# Side-chain swaps in a minibinder against the RTT106 PH domain

Target, the PH domain of the Saccharomyces cerevisiae histone chaperone RTT106: INSFHLQCHRGTKEGTLYFLPDHIIFGFKKPILLFDASDIESITYSSITRLTFNASLVTKDGEKYEFSMIDQTEYAKIDDYVKRK

Starting minibinder, 87 residues: QSLEDLTEEQRRIVRIAVITFLLWREVEEDPPNELYFQKNNGSSFYAKIEEDGDNIKLSIDYEDEKGNKSYFSVEAPSLEEILSYVQ

Modelled complex:
């Protein structure tokens, strides 16, 4: 499977974000959050430290999802994904 | 139901489910055979795999954002074969 994934938190819950060609998932076992790439308005970054940063995913209908504690080494992969969209 | 007969939406659902089942096999010691996906628009689907002889059966219970429910299933020798068809 040609994709990338990373560890992060959503609120108090730790999980994995998976970036796939036309969708993103964030998963525990139930429920798994699913975002079609075409429904994403923006992904922006905040709370940047030497080690980690947060990513905010905003959907076209205005819902906002904050993912935190993302390792700085993952930044380039996310940014490349965002720029290809 | 035949893999050839899936609608575009059904193909997307199957692709997502199969990718996730395969990812869980790579990362979990006891990977699940059931998954529940939820989109922000209110739609959701429940995906289940079962062994059926030499094949597996992938079953999907889908509910759209209007509350309309549907069920469909596919069979193939493996998840990898299903994925190759719906990619």
């Amino acid at each position: 499977i040609n994709s990338f994934h990373l560890q992060c938190h959503r609120g108090t819950k730790e999980g994995t974000l998976y970036f796939l060609p036309d969708h993103i998932i964030f998963g525990f076992k139930k429920p798994i959050l699913l975002f079609d790439a075409s429904d994403i308005e923006s992904i922006t970054y905040s709370s940047i430290t030497r080690l980690t940063f947060n990513a905010s995913l905003v959907t076209k209908d205005g819902e906002k999802y904050e993912f935190s504690m993302i390792d700085q080494t993952e930044y380039a992969k996310i940014d490349d994904y965002v720029k290809r969209k | 139901q035949s893999l050839e007969d899936l609608t575009e939406e059904q193909r997307r659902i199957v692709r997502i489910a199969v990718i996730t089942f395969l990812l869980w096999r790579e990362v979990e010691e006891d990977p699940p055979n059931e998954l529940y996906f939820q989109k922000n628009n209110g739609s959701s689907f429940y995906a289940k795999i079962e062994e059926d002889g030499d094949n597996i059966k992938l079953s999907i219970d889908y509910e759209d954002e209007k509350g309309n429910k549907s069920y469909f299933s596919v069979e193939a020798p493996s998840l990898e074969e299903i994925l190759s068809y719906v990619q």

The site centred on the target's strand residues Y18, L20, I25, I32 and L34. The binder's first helix lay against this largely hydrophobic surface, while its first strand paired with the target backbone at I32 and L34. Each mutant was compared with the parent, the best design up to that point. None of these binders was made or assayed, so all structures and binding effects are predictions.

## 1. L23->G, F37->Y and N40->S

With L23->G, F37->Y and N40->S, computed binding fell sharply. In the parent, helix residue L23 touched target Y18, strand residue F37 touched target I32, and loop residue N40 met target T59 and Y65. The mutant had no reliable pose. Glycine removes a side chain and destabilizes helices, but any of the swaps could have been responsible.

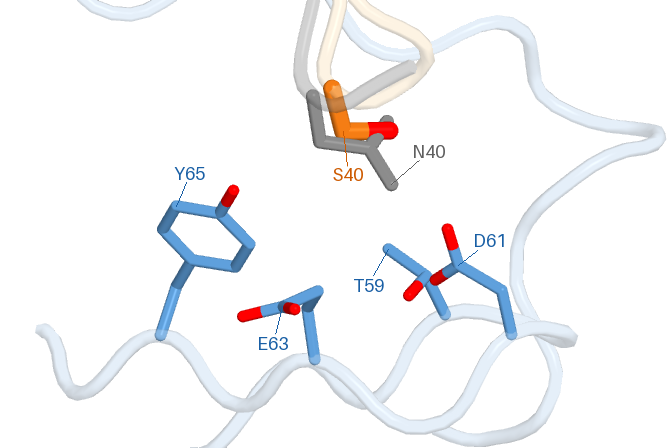
N40->S overlaid on the parent's pose near target T59, D61, E63 and Y65, with the old side chain gray, the new one orange and target residues blue. Each close-up shows one of several predicted models, with close polar atoms joined by dashes; the text goes by what most predictions agree on, which may be fewer bonds.

## 2. R15->I

The helix swap R15->I weakened the modelled interaction. Arginine had formed a salt bridge with target D22, whereas uncharged isoleucine found no lasting partner. Binder R12 also lost its bridge to target D36, and these losses probably outweighed a new contact between binder W24 and target F28.

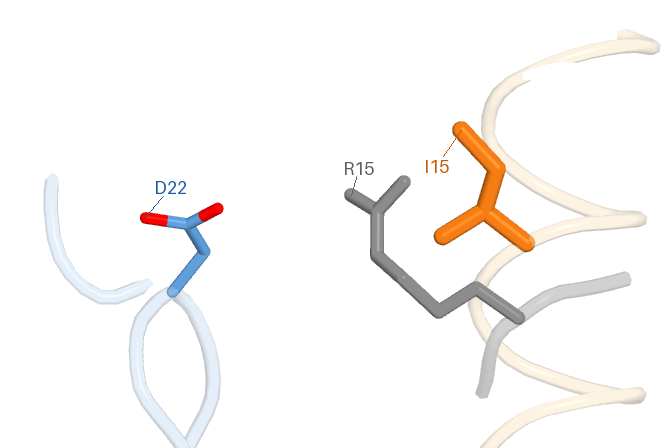
R15->I beside target D22.

## 3. F37->V

Computed binding went down with F37->V in the first strand. Phenylalanine had rested on target I32; valine touched L34 instead, and binder R15 lost its salt bridge. The smaller side chain may have left this hydrophobic patch underfilled.

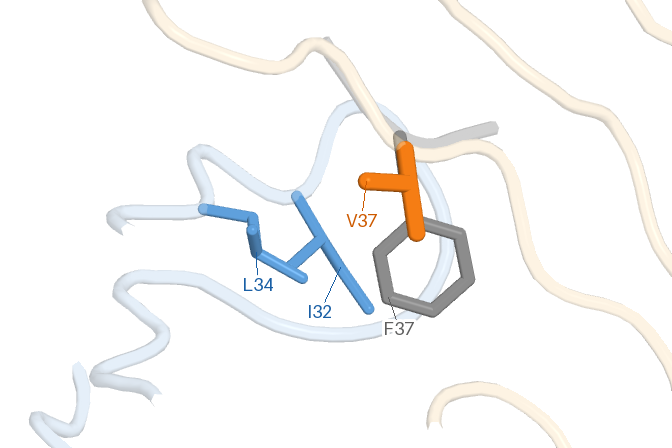
F37->V with target I32 and L34.

## 4. R15->H, L35->F and F45->V

Combining R15->H, L35->F and F45->V was expected to reduce affinity greatly. The swaps replaced the helix's partner for target D22, enlarged a first-strand residue lying on target I32, and shrank a second-strand residue grazing target L34. No dependable pose emerged, leaving the cause unresolved.

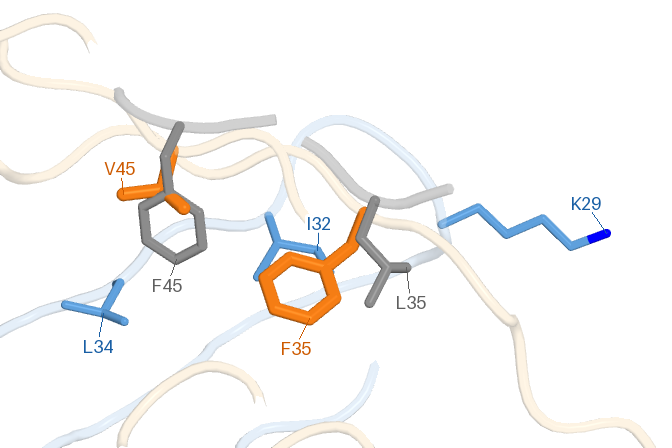
L35->F and F45->V near target K29, I32 and L34.

## 5. Q38->E

Q38->E, in the first strand, strengthened the modelled interaction, and this mutant became the parent. Glutamate kept the backbone hydrogen bonds to target I32 and L34 and added packing against P31. Binder W24 gained contact with target Y18 and F28, and binder E28 with F28, although binder I19 left target L20. No new salt bridge appeared, so the benefit may have come from better seating.

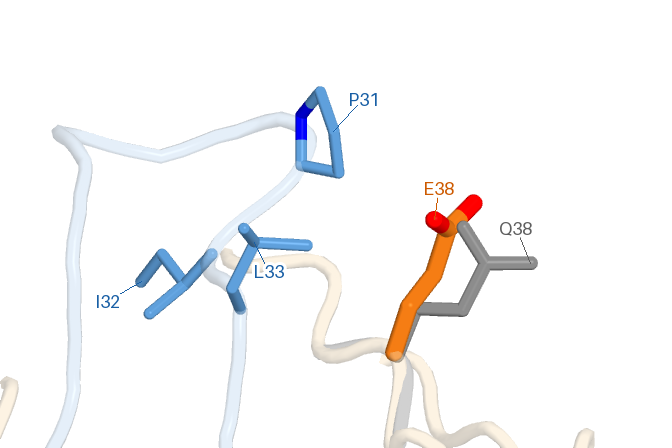
Q38->E with target P31, I32 and L33.

## 6. I19->E and N40->P

Together, I19->E and N40->P left computed binding essentially unchanged, and neither was retained. On the helix, glutamate kept isoleucine's contact with target H23 but lost I1. In the loop, proline added target F35 to the existing T59 and Y65 contacts. A loss and a gain may have cancelled.

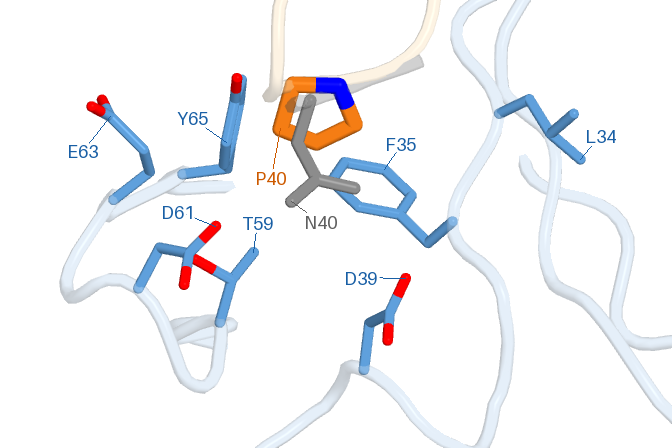
N40->P among target L34, F35, D39, T59, D61, E63 and Y65.

## 7. W24->Q and V27->H

The helix swaps W24->Q and V27->H were expected to enhance affinity, and both were carried forward. Glutamine gave up tryptophan's packing on target Y18 and F28 but preserved the hydrogen bond to the F28 backbone. Histidine reached target H5, where valine had only brushed Y18. Binder T20 and L23 also gained contacts, suggesting that the helix settled better, though neither swap was tried alone.

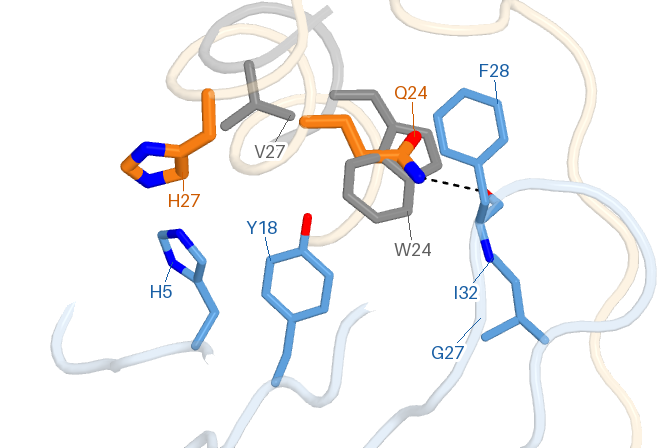
W24->Q and V27->H with target H5, Y18, G27, F28 and I32.

## 8. T20->F

On its own, the helix swap T20->F lowered computed binding. Threonine had touched target I25, and the larger ring extended to Y18 and I32 as well. However, binder L23 lost target Y18, binder R12 lost its salt bridge, and binder Q24 traded its hydrogen bond to the target F28 backbone for one to Y18. Accommodating the ring apparently cost more than it returned here.

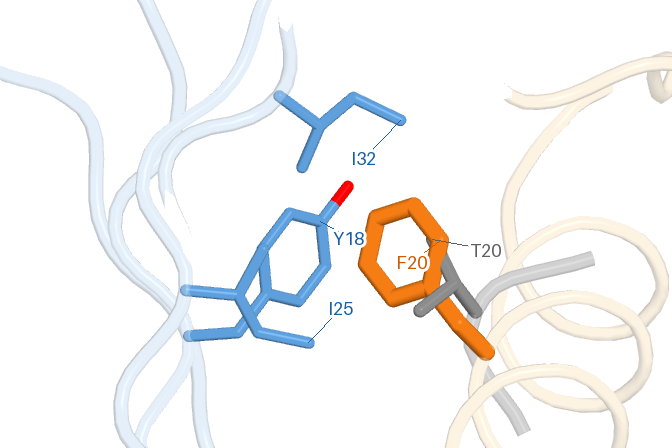
T20->F against target Y18, I25 and I32.

## 9. I19->L, P32->V and K39->F

The modelled interaction became much weaker with I19->L, P32->V and K39->F. Helix position 19 lost target I1, and loop position 32 lost target F28 and K29. In the strand, phenylalanine still touched target L34 but could not reproduce lysine's salt bridge to D36. Binder Q24 also lost its hydrogen bond, so no single loss could be blamed.

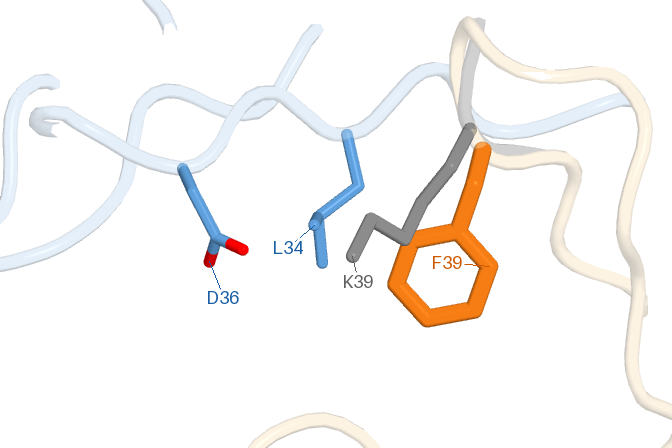
K39->F beside target L34 and D36.

## 10. T20->F and L22->I

Pairing T20->F with L22->I on the helix was expected to reduce affinity. Isoleucine reached target I1, where leucine had made no persistent contact. The ring again spanned target Y18, I25 and I32, with the same surrounding losses as in mutant 8, and the added contact evidently did not compensate.

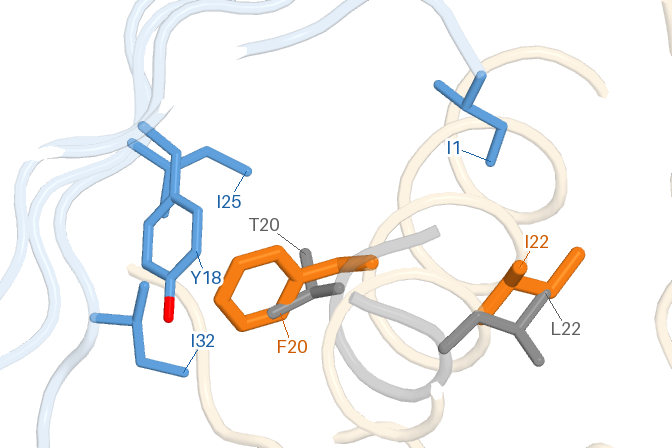
T20->F and L22->I with target I1, Y18, I25 and I32.

## 11. L23->I, Y36->R and F45->I

Computed binding dropped steeply with L23->I, Y36->R and F45->I. Helix position 23 kept target Y18 but exchanged I1 and L20 for F28. In the first strand, arginine lost tyrosine's packing on target K30 and P31 and its backbone bond to K29; a positive charge may suit those lysines poorly. Position 45 still only skimmed target L34. The individual contributions remained unknown.

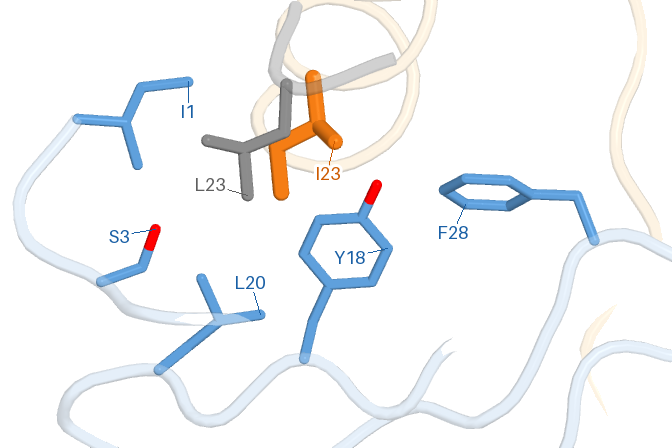
L23->I among target I1, S3, Y18, L20 and F28.

## 12. L35->A and E38->D

The first-strand swaps L35->A and E38->D greatly weakened the modelled interaction. Alanine scarcely reached target I32, which leucine had covered, while aspartate kept glutamate's contacts. Binder E28 and P32 both left target F28. Lost hydrophobic packing was a plausible cause, but aspartate is also a poor strand former.

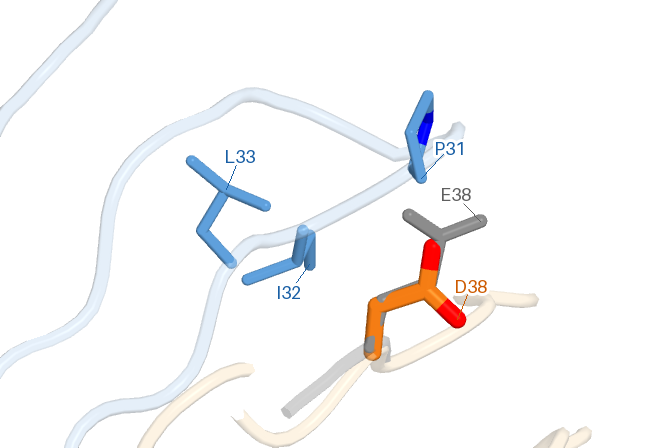
E38->D with target P31, I32 and L33.

## 13. T20->F, E28->Q and N40->P

With T20->F, E28->Q and N40->P, computed binding went up, and all were carried forward. The helix phenylalanine again covered target Y18, I25 and I32. In the loops, glutamine kept glutamate's contact with target F28, and proline replaced a hydrogen bond to target D61 with packing on F35, T59 and Y65.

Unlike in mutants 8 and 10, binder Q24 bonded to target Y18 without releasing the F28 backbone. This may have helped the ring fit, although the gain could be credited only to the combination.

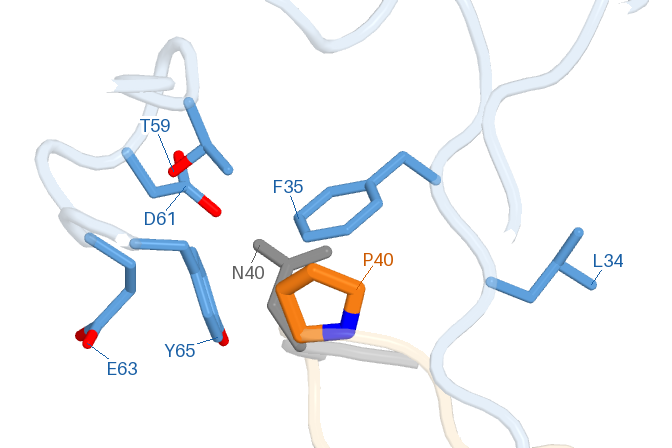
N40->P with target L34, F35, T59, D61, E63 and Y65.

## 14. E38->V and P40->Y

A large reduction in affinity was predicted for E38->V with P40->Y. Valine preserved the strand's backbone bonds and its contact with target P31. In the loop, tyrosine kept proline's partners, added target D61 and hydrogen-bonded to target D39. The contacts did not explain the decline.

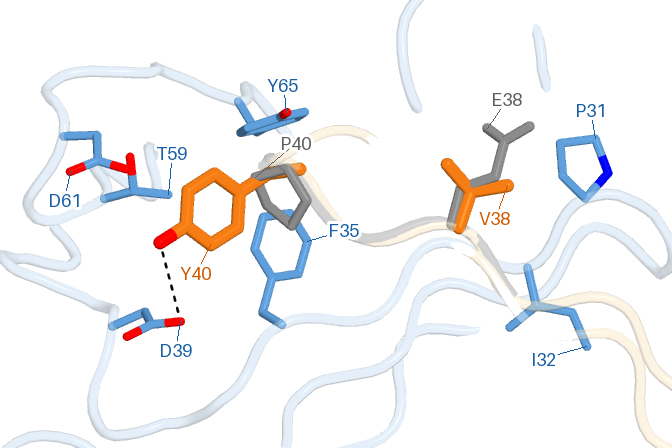
E38->V and P40->Y with target P31, I32, F35, D39, T59, D61 and Y65.

## 15. F45->L

F45->L in the second strand made the modelled interaction weaker. Phenylalanine had reached target L34, but leucine did not hold that contact. Binder I16 also lost target L34, binder F20 lost target I32, and binder Q24 released the target F28 backbone. The ring may therefore have supported neighbouring interface residues.

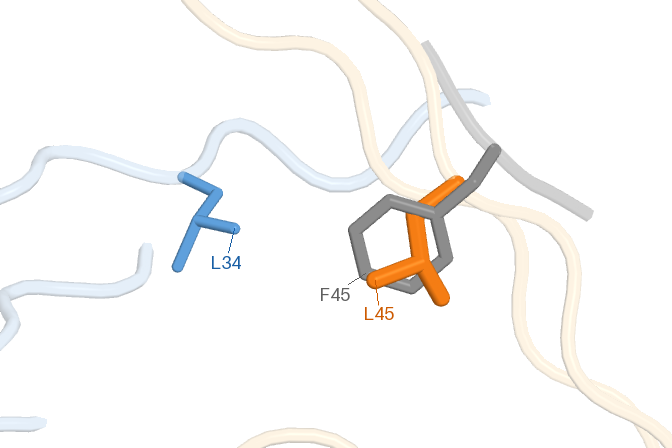
F45->L near target L34.

## 16. H27->L and K39->H

Computed binding went down markedly with H27->L and K39->H. On the helix, leucine still touched target H5. In the strand, histidine stayed on target L34 but offered D36 a hydrogen bond in place of a salt bridge. Binder Q24 again lost its bond to the target F28 backbone. Weaker charge pairing may have contributed, though the swaps were not separated.

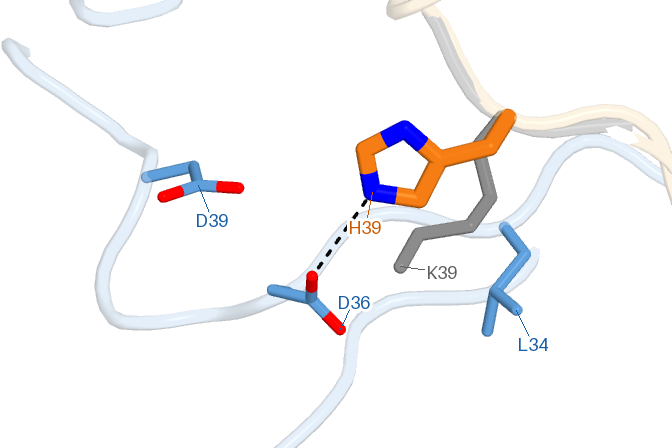
K39->H with target L34, D36 and D39.

## The final design and the target's preferences

Mutant 13 was the best overall, with a confidently modelled interface and far stronger predicted binding than the start. It carried T20->F, W24->Q, V27->H, E28->Q, Q38->E and N40->P.

Final sequence: QSLEDLTEEQRRIVRIAVIFFLLQREHQEDPPNELYFEKPNGSSFYAKIEEDGDNIKLSIDYEDEKGNKSYFSVEAPSLEEILSYVQ

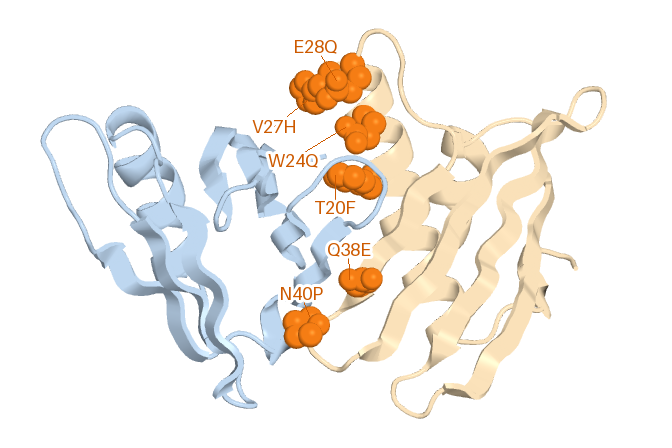
The final complex, with the target pale blue, the binder pale orange and side chains that differ from the start as orange spheres.

The predictions favored a binder strand paired with the target backbone at K29, I32 and L34, with hydrophobic cover for I32 and L34 from binder L35, F37 and F45. The best model also placed binder Y36 on target K30 and P31, E38 against target P31, and a positive K39 opposite target D36, followed by a compact proline on target F35, T59 and Y65.

On the helix, they favored hydrophobic I16, I19 and L23, with polar Q24 bonded to the target F28 backbone and H27 against target H5. Phenylalanine at binder position 20 was favored only alongside Q28 and P40.

Single swaps argued against shrinking the binder's rings at 37 and 45 or replacing R15 with isoleucine. Combined swaps suggested, less firmly, avoiding a very small residue at 23 or 35, arginine at 36, or loss of the charge at 39. Added contacts alone did not ensure stronger predicted binding.